The target was a DUF503 domain-containing protein from Pseudomonadota, possibly a single domain of it. Its binding site combined helices, loops and strands, and the binder was an antibody Fv.

Target sequence: MVHPGINCPRRIEVMHIEVLTMTFSLPGCQSLKEKRQRVNGIRDKFGKHTQIALVETGRQDDLLSAEWTLIFAGNNKKAGNRLLQKTRQEIMAYVDAEIVREERVIL

Starting Fv: VH: QVQLQQSGPELVKPGASVKISCKASGYTFTNHRMNWVKQRPGQGLEWIGRINPKYGITNYSEKFKGKATLTADKSSSTAYMHLSSLTSVDSAVYFCARGGPPTSGGFVMAYWGQGTSVTVSS VL: DILLTQSPAILSVSPGERVSLSCRASQSIRDFLHWYQQRTNGSPRPLIKYATQSVSGIPSRFSGSGSGTDFTLNINSVESEDIADYFCQQFNRYPYTFGAGTKLELK

In silico complex, binder last:
Amino acid sequence: MVHPGINCPRRIEVMHIEVLTMTFSLPGCQSLKEKRQRVNGIRDKFGKHTQIALVETGRQDDLLSAEWTLIFAGNNKKAGNRLLQKTRQEIMAYVDAEIVREERVIL
Amino acid sequence: QVQLQQSGPELVKPGASVKISCKASGYTFTNHRMNWVKQRPGQGLEWIGRINPKYGITNYSEKFKGKATLTADKSSSTAYMHLSSLTSVDSAVYFCARGGPPTSGGFVMAYWGQGTSVTVSS
Amino acid sequence: DILLTQSPAILSVSPGERVSLSCRASQSIRDFLHWYQQRTNGSPRPLIKYATQSVSGIPSRFSGSGSGTDFTLNINSVESEDIADYFCQQFNRYPYTFGAGTKLELK
Repeated sequence: MVHPGINCPRRIEVMHIEVLTMTFSLPGCQSLKEKRQRVNGIRDKFGKHTQIALVETGRQDDLLSAEWTLIFAGNNKKAGNRLLQKTRQEIMAYVDAEIVREERVIL
Repeated sequence: QVQLQQSGPELVKPGASVKISCKASGYTFTNHRMNWVKQRPGQGLEWIGRINPKYGITNYSEKFKGKATLTADKSSSTAYMHLSSLTSVDSAVYFCARGGPPTSGGFVMAYWGQGTSVTVSS
Repeated sequence: DILLTQSPAILSVSPGERVSLSCRASQSIRDFLHWYQQRTNGSPRPLIKYATQSVSGIPSRFSGSGSGTDFTLNINSVESEDIADYFCQQFNRYPYTFGAGTKLELK
């Protein structure tokens, strides 16, 4: 039996939060300076949208990999998914990296 | 069907420059990176560099910095390589080669042009 | 630069034989190695990516093995169309480099 005593207003359930975490491989990267040059442009190019947060979430000290997370928050599920997928494609078209793992979570 | 059509053979004198074209068809030109490779008999294959045609971002082998300049024209779906100050060691076949999808296999040279022969003679 | 040493330089075989072509790297390149085939007067084409992974449209008689510094391209049963030069290429570090190749010919 679920906990029916939890009072959750139905209007809150229209909010859509979608999280996409990507792990990149960085072939040919020879230094942390080079890694920073490859990945720092990601924030500048794609981190200014008001509905998407873009955060480096792991592997900061790993020369040959990086981890970045996109978070959408809004009230339109299909538009949110579309925006996340477009942003993912644009990031991958920009960065000299290859996705090796992705995780998608809807909150 | 992916096709990369390169410009024709070049016969040039030492000190001259040449610009090789690579016209892409059968895919969205800006979605894939373009590599350039040099092949001389007995010297094998040498990677020159790569251009991201959407953003104009380039990566060069150090040996070819100052020798080769990579550009791309999005409106004609054409990548270019300019070779300057040619000498006899620049005589080779030059290939353009498209990378795989950026989300997987982007670092494999999946499709190659037919090659452009450059001959530098006095 | 990472040196890739291919052996043998020339391999003469009969149709139906199993062959193995060697590529050795001067330092570890993990699995960041591709194999290419180039027929006479032709352009290279990829056969194996990431040392061991198949490429779409390539006959199943081609397979790759190895990691680190020692890599092998196998042709399970050579056919006359397999007469070509074979190159390994590393992409672990810039500049990307190629081996000098193995020429496969028929007896």

Structures and changes in binding were all predicted by computation, and none was checked by experiment. Heavy- and light-chain residues carry the prefixes H: and L:, and target residues have none. Numbering runs sequentially along each chain rather than by an antibody scheme.

In the starting model, H:R33 and H:R50 formed salt bridges with D96, while H:R33 and H:N52 hydrogen-bonded to the nearby target backbone. CDR-H3 lay against M92, P27 and the stretch from D96 to E98. The light chain met P27, G28, Q30, L64 and E98. This Fv served as the first lead, and each mutant was built on the current lead.

The first mutant carried L:R93K, at a CDR-L3 arginine that only grazed G28 and Q30. The substitution was predicted to be tolerated, ranking about level, and was not kept. Lysine still brushed G28, so exchanging one positive side chain for another probably mattered little at this peripheral position.

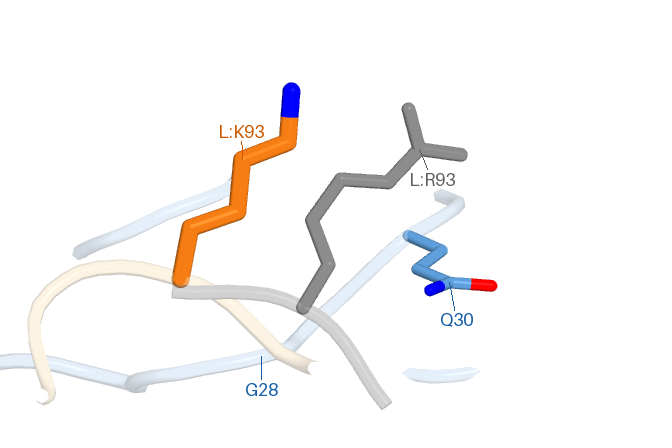
L:R93K is shown near G28 and Q30, with the old side chain gray, the new one orange and target residues blue. In every panel, a dashed line is a polar contact in that particular model; a bond that most other predictions lack is treated as absent in the text.

In H:Y55D/H:S104N/H:G105K, the original CDR-H2 tyrosine had rested on Y94, while in CDR-H3 the serine skimmed E98 and the glycine backbone hydrogen-bonded to it. This mutant ranked far worse and could not be placed reliably on the target. Replacing an aromatic contact with a short, charged side chain may have contributed, but the three effects could not be separated.

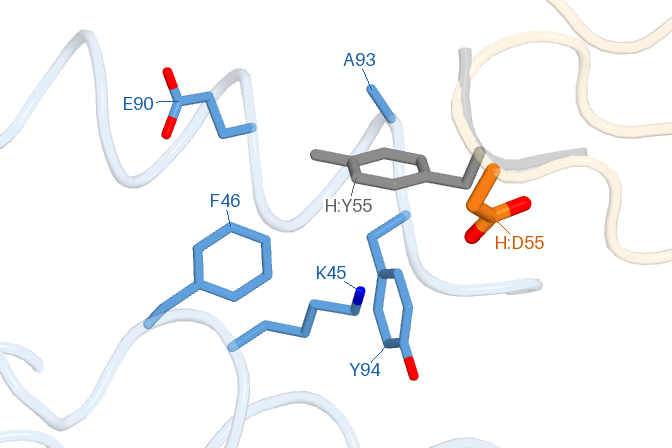
H:Y55D is superimposed on the lead's pose beside K45, F46 and Y94.

H:I57L/H:S104T/L:Y94L altered two residues in marginal contact with Y94 and E98, respectively, and a CDR-L3 tyrosine whose backbone hydrogen-bonded to Q30. The modelled interaction became much weaker. No dependable binding geometry emerged, and the old contacts did not explain so large a loss.

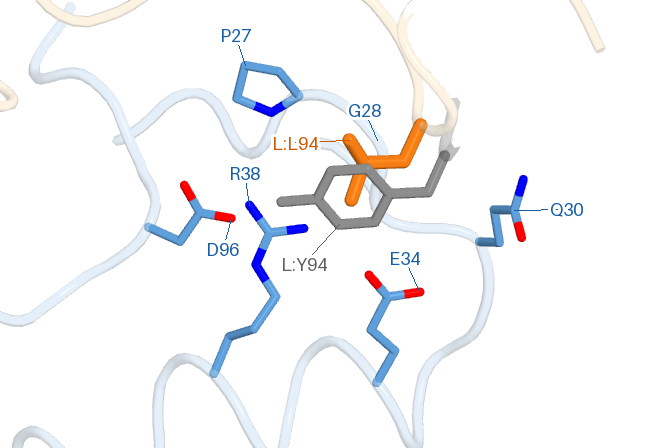
L:Y94L is shown with G28, Q30 and D96 among its target neighbors.

The single substitution H:P102R replaced a CDR-H3 proline that sat against M92. It was predicted to be damaging, and the mutant's placement was uncertain. Proline offers a compact nonpolar ring and restricts the backbone, so a long, charged arginine may have disturbed both packing and loop shape.

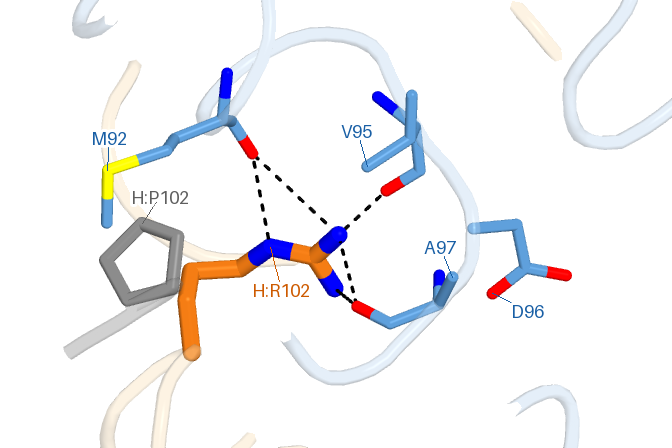
H:P102R appears beside M92, V95, D96 and A97.

H:R50N/H:G105Y changed the CDR-H2 arginine paired with D96 and the glycine bonded to E98. The pair ranked far worse, yielding no trustworthy complex. Neutral asparagine cannot form a salt bridge, and tyrosine may have crowded a space suited to glycine; either could have accounted for the result.

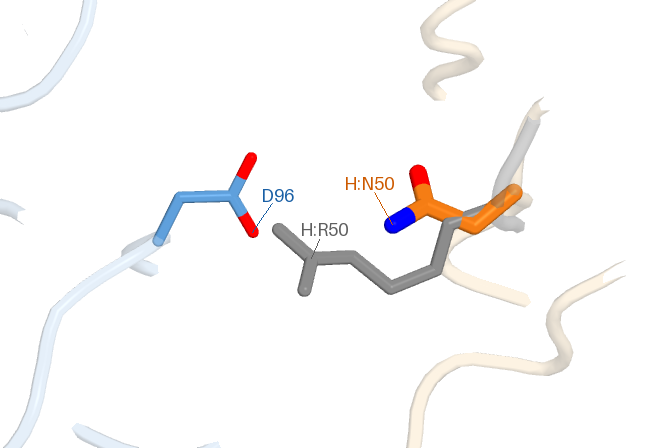
H:R50N is overlaid on the lead's pose next to D96.

With the starting Fv still the current lead, H:F107Y added a hydroxyl to a CDR-H3 ring that packed against P27, D96, A97 and E98. This was predicted to be advantageous, and the mutant became the current lead. The ring stayed against P27, A97 and E98, and the residue now hydrogen-bonded to the D96 side chain and the backbone of D96 and A97. Elsewhere, L:Y94 gained a hydrogen bond to D96, while H:R33 lost its salt bridge. Tyrosine probably suited this patch because it satisfied polar groups while preserving most of the aromatic packing.

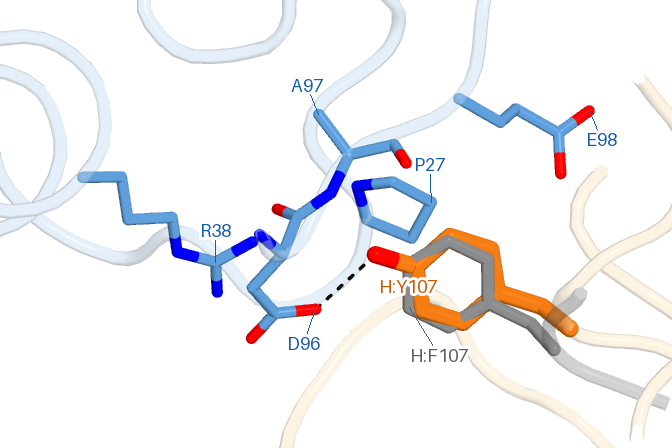
H:F107Y is shown among P27, R38, D96, A97 and E98.

H:Y55H/L:F32V exchanged two aromatic residues: the tyrosine now lay against K45 and Y94, and the CDR-L1 phenylalanine lightly touched S25 and P27. The combination was predicted to be severely damaging, and its binding mode was unresolved. Both replacements were smaller, which made lost packing surface a plausible cause.

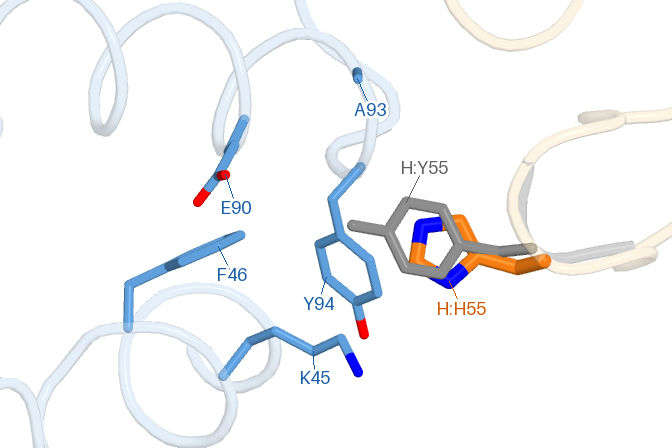
H:Y55H is laid onto the lead's pose near K45, A93 and Y94.

In H:G106F/L:Y94N, the CDR-H3 glycine had scarcely reached E98, whereas the tyrosine had packed against G28 and hydrogen-bonded to D96 and, through its backbone, to Q30. The modelled interaction grew stronger, and both substitutions passed into the current lead. H:F106 covered D96, A97 and E98 and made a backbone hydrogen bond to E98. H:R33 gained a hydrogen bond to the A93 backbone, and H:Y107 gained one to R38. L:N94 held no persistent contact. The added CDR-H3 surface may have outweighed the light-chain losses, although neither substitution was tested alone.

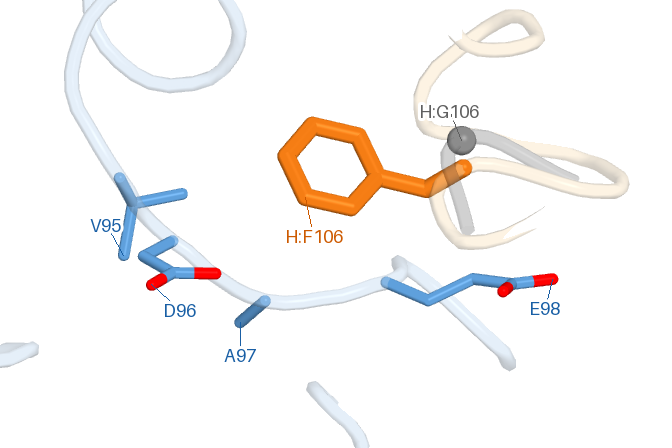
H:G106F is shown alongside V95, D96, A97 and E98.

H:R50G/L:F32D/L:R93F involved the arginine salt-bridged to D96, the phenylalanine now resting on P27, and an arginine that by then packed against and hydrogen-bonded to Q30. The mutant ranked worse. H:G50 and L:D32 made no lasting contact, L:F93 merely grazed G28 and Q30, and H:R33 lost its bonds to the backbone of A93 and V95. The decline probably reflected losses spread across both chains.

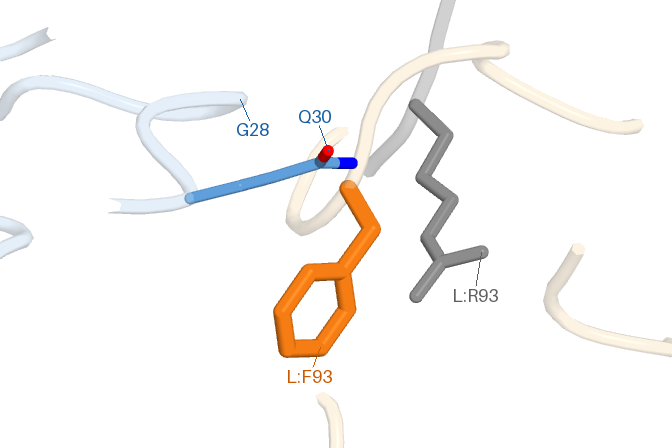
L:R93F appears next to G28 and Q30.

H:R33A/L:F91P replaced the CDR-H1 arginine that hydrogen-bonded to the backbone of A93, Y94 and V95, together with a CDR-L3 ring lying on P27. The modelled interaction weakened. Alanine had no stable contact, and proline only brushed P27. H:F106 also lost its hydrogen bond to E98 and H:Y107 its packing there, although H:Y55 gained contact with F46 and E90. Arginine can donate hydrogen bonds to several backbone carbonyls at once, so removing it along with the ring may have let the interface shift.

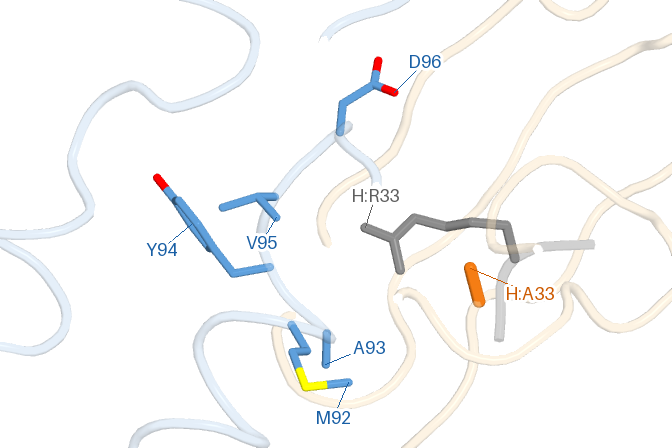
H:R33A is shown facing the target segment from M92 to D96.

H:P102M revisited the proline on M92, which now also shared a backbone hydrogen bond with I99. It ranked far worse, with no reliable bound arrangement. Since both nonpolar methionine and charged arginine had fared poorly here, proline's shape and backbone constraint probably mattered more than hydrophobicity alone.

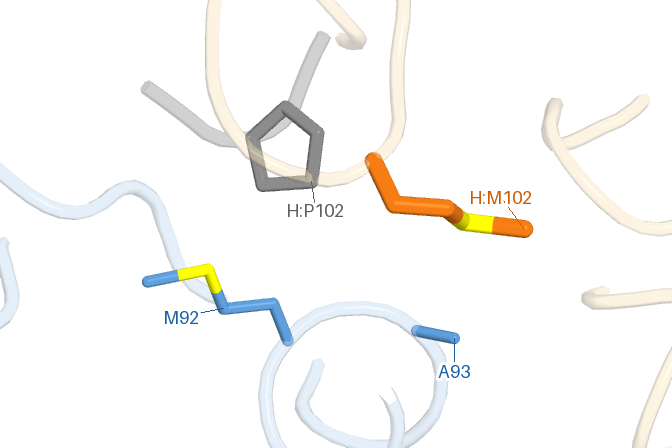
H:P102M is drawn with M92 and A93.

H:Y107D changed the tyrosine that packed against P27, A97 and E98 and hydrogen-bonded to R38, D96 and A97. The substitution was predicted to be highly damaging, and the Fv could not be positioned with confidence. Aspartate lacks the ring and its reach, and its negative charge was probably unwelcome beside D96 and E98.

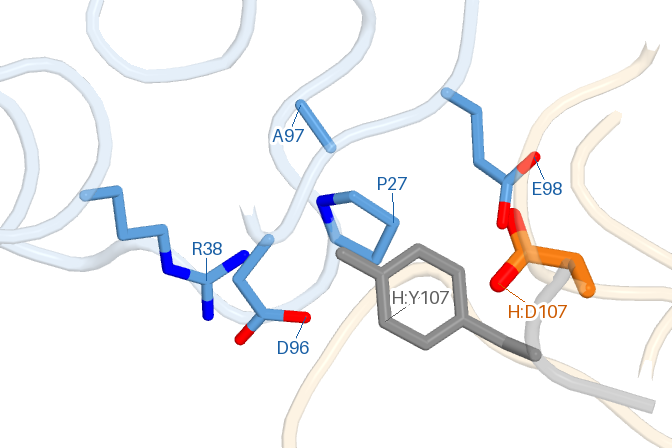
H:Y107D appears amid P27, R38, D96, A97 and E98.

L:R30Y/L:N92G/L:Y96K altered a CDR-L1 arginine lying against L64, a CDR-L3 asparagine that now just skimmed P27 and G28, and a tyrosine without consistent target contact. The mutant ranked better and became the current lead. L:Y30 kept the contact with L64, which L:F32 now joined. L:G92 grazed G28, L:K96 had no steady partner on the target, and L:R93 stopped packing against Q30. Two aromatic rings may have covered the nonpolar leucine more effectively, but the gain could be assigned only to the three substitutions together.

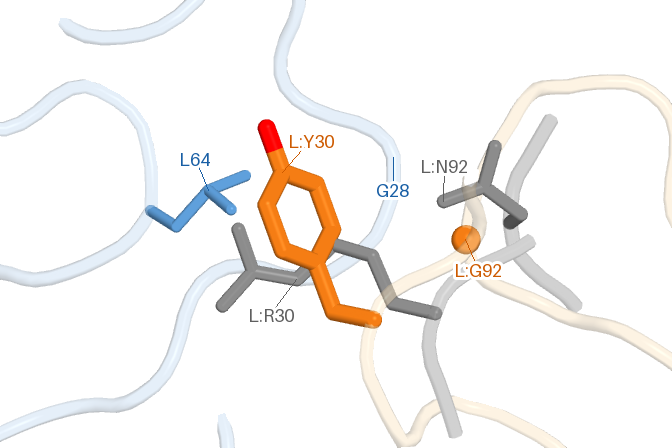
L:N92G and L:R30Y are shown with G28 and L64.

In H:Y55S/H:S104E/H:G105I, the tyrosine had packed against K45, A93 and Y94, the serine had lightly touched E98, and the glycine backbone had bonded to E98. The modelled interaction was much weaker, and no credible complex resulted. Possible causes included the missing ring, a new negative charge near E98, and a branched side chain in place of glycine.

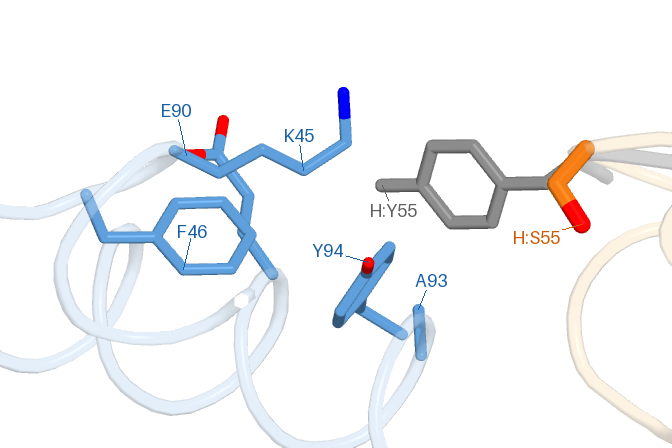
H:Y55S is superimposed on the lead's pose by K45, A93 and Y94.

H:Y55F/L:G92D/L:N94Y removed the hydroxyl from that same tyrosine, replaced the glycine grazing G28, and restored tyrosine where asparagine brushed G28, Q30 and E34. This mutant ranked far worse, and its placement was uncertain. The contacts offered no clear explanation, and with two light-chain substitutions alongside, the result did not establish a need for the hydroxyl.

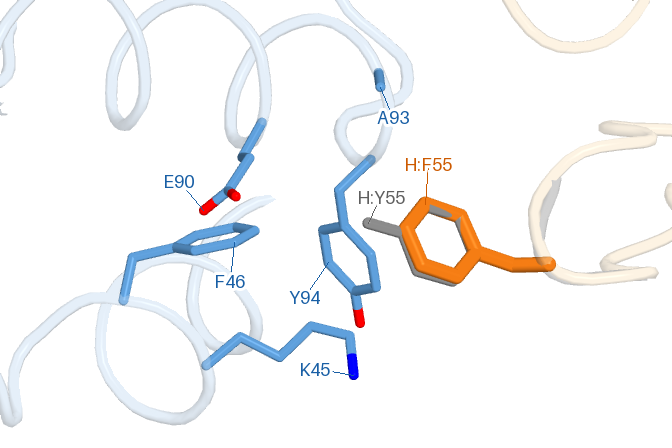
H:Y55F is overlaid on the lead's pose near K45, F46 and Y94.

The best design overall therefore carried H:G106F/H:F107Y/L:R30Y/L:N92G/L:Y94N/L:Y96K. It ranked far better than the starting Fv, and its interface was predicted with moderate confidence.

Final Fv: VH: QVQLQQSGPELVKPGASVKISCKASGYTFTNHRMNWVKQRPGQGLEWIGRINPKYGITNYSEKFKGKATLTADKSSSTAYMHLSSLTSVDSAVYFCARGGPPTSGFYVMAYWGQGTSVTVSS VL: DILLTQSPAILSVSPGERVSLSCRASQSIYDFLHWYQQRTNGSPRPLIKYATQSVSGIPSRFSGSGSGTDFTLNINSVESEDIADYFCQQFGRNPKTFGAGTKLELK

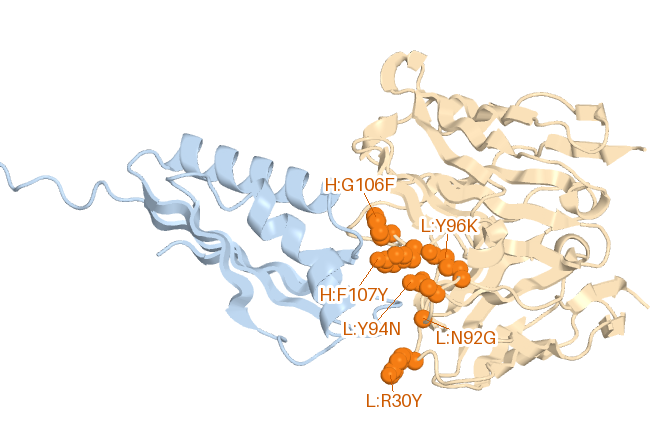
The final complex is shown with the target pale blue, the binder pale orange and the side chains that differ from the start as orange spheres.

Against this target, the predictions favored a CDR-H3 fitted closely along the segment from M92 to I99: proline at H:102, an aromatic ring at H:106, and tyrosine at H:107 for both packing and hydrogen bonding. Single substitutions supported the choices at H:102 and H:107, while the other preferences rested on contacts and combined mutants. Around this core, the favored designs kept arginine at H:33 for the target backbone and at H:50 for D96, tyrosine at H:55 against Y94, and glycine at H:105 beside E98. Aromatic residues at L:30, L:32 and L:91 covered L64 and P27. The predictions disfavored replacing the proline or placing aspartate at H:107, as well as combinations that shortened the two heavy-chain arginines, shrank the rings at H:55, L:32 or L:91, or added bulk at H:105.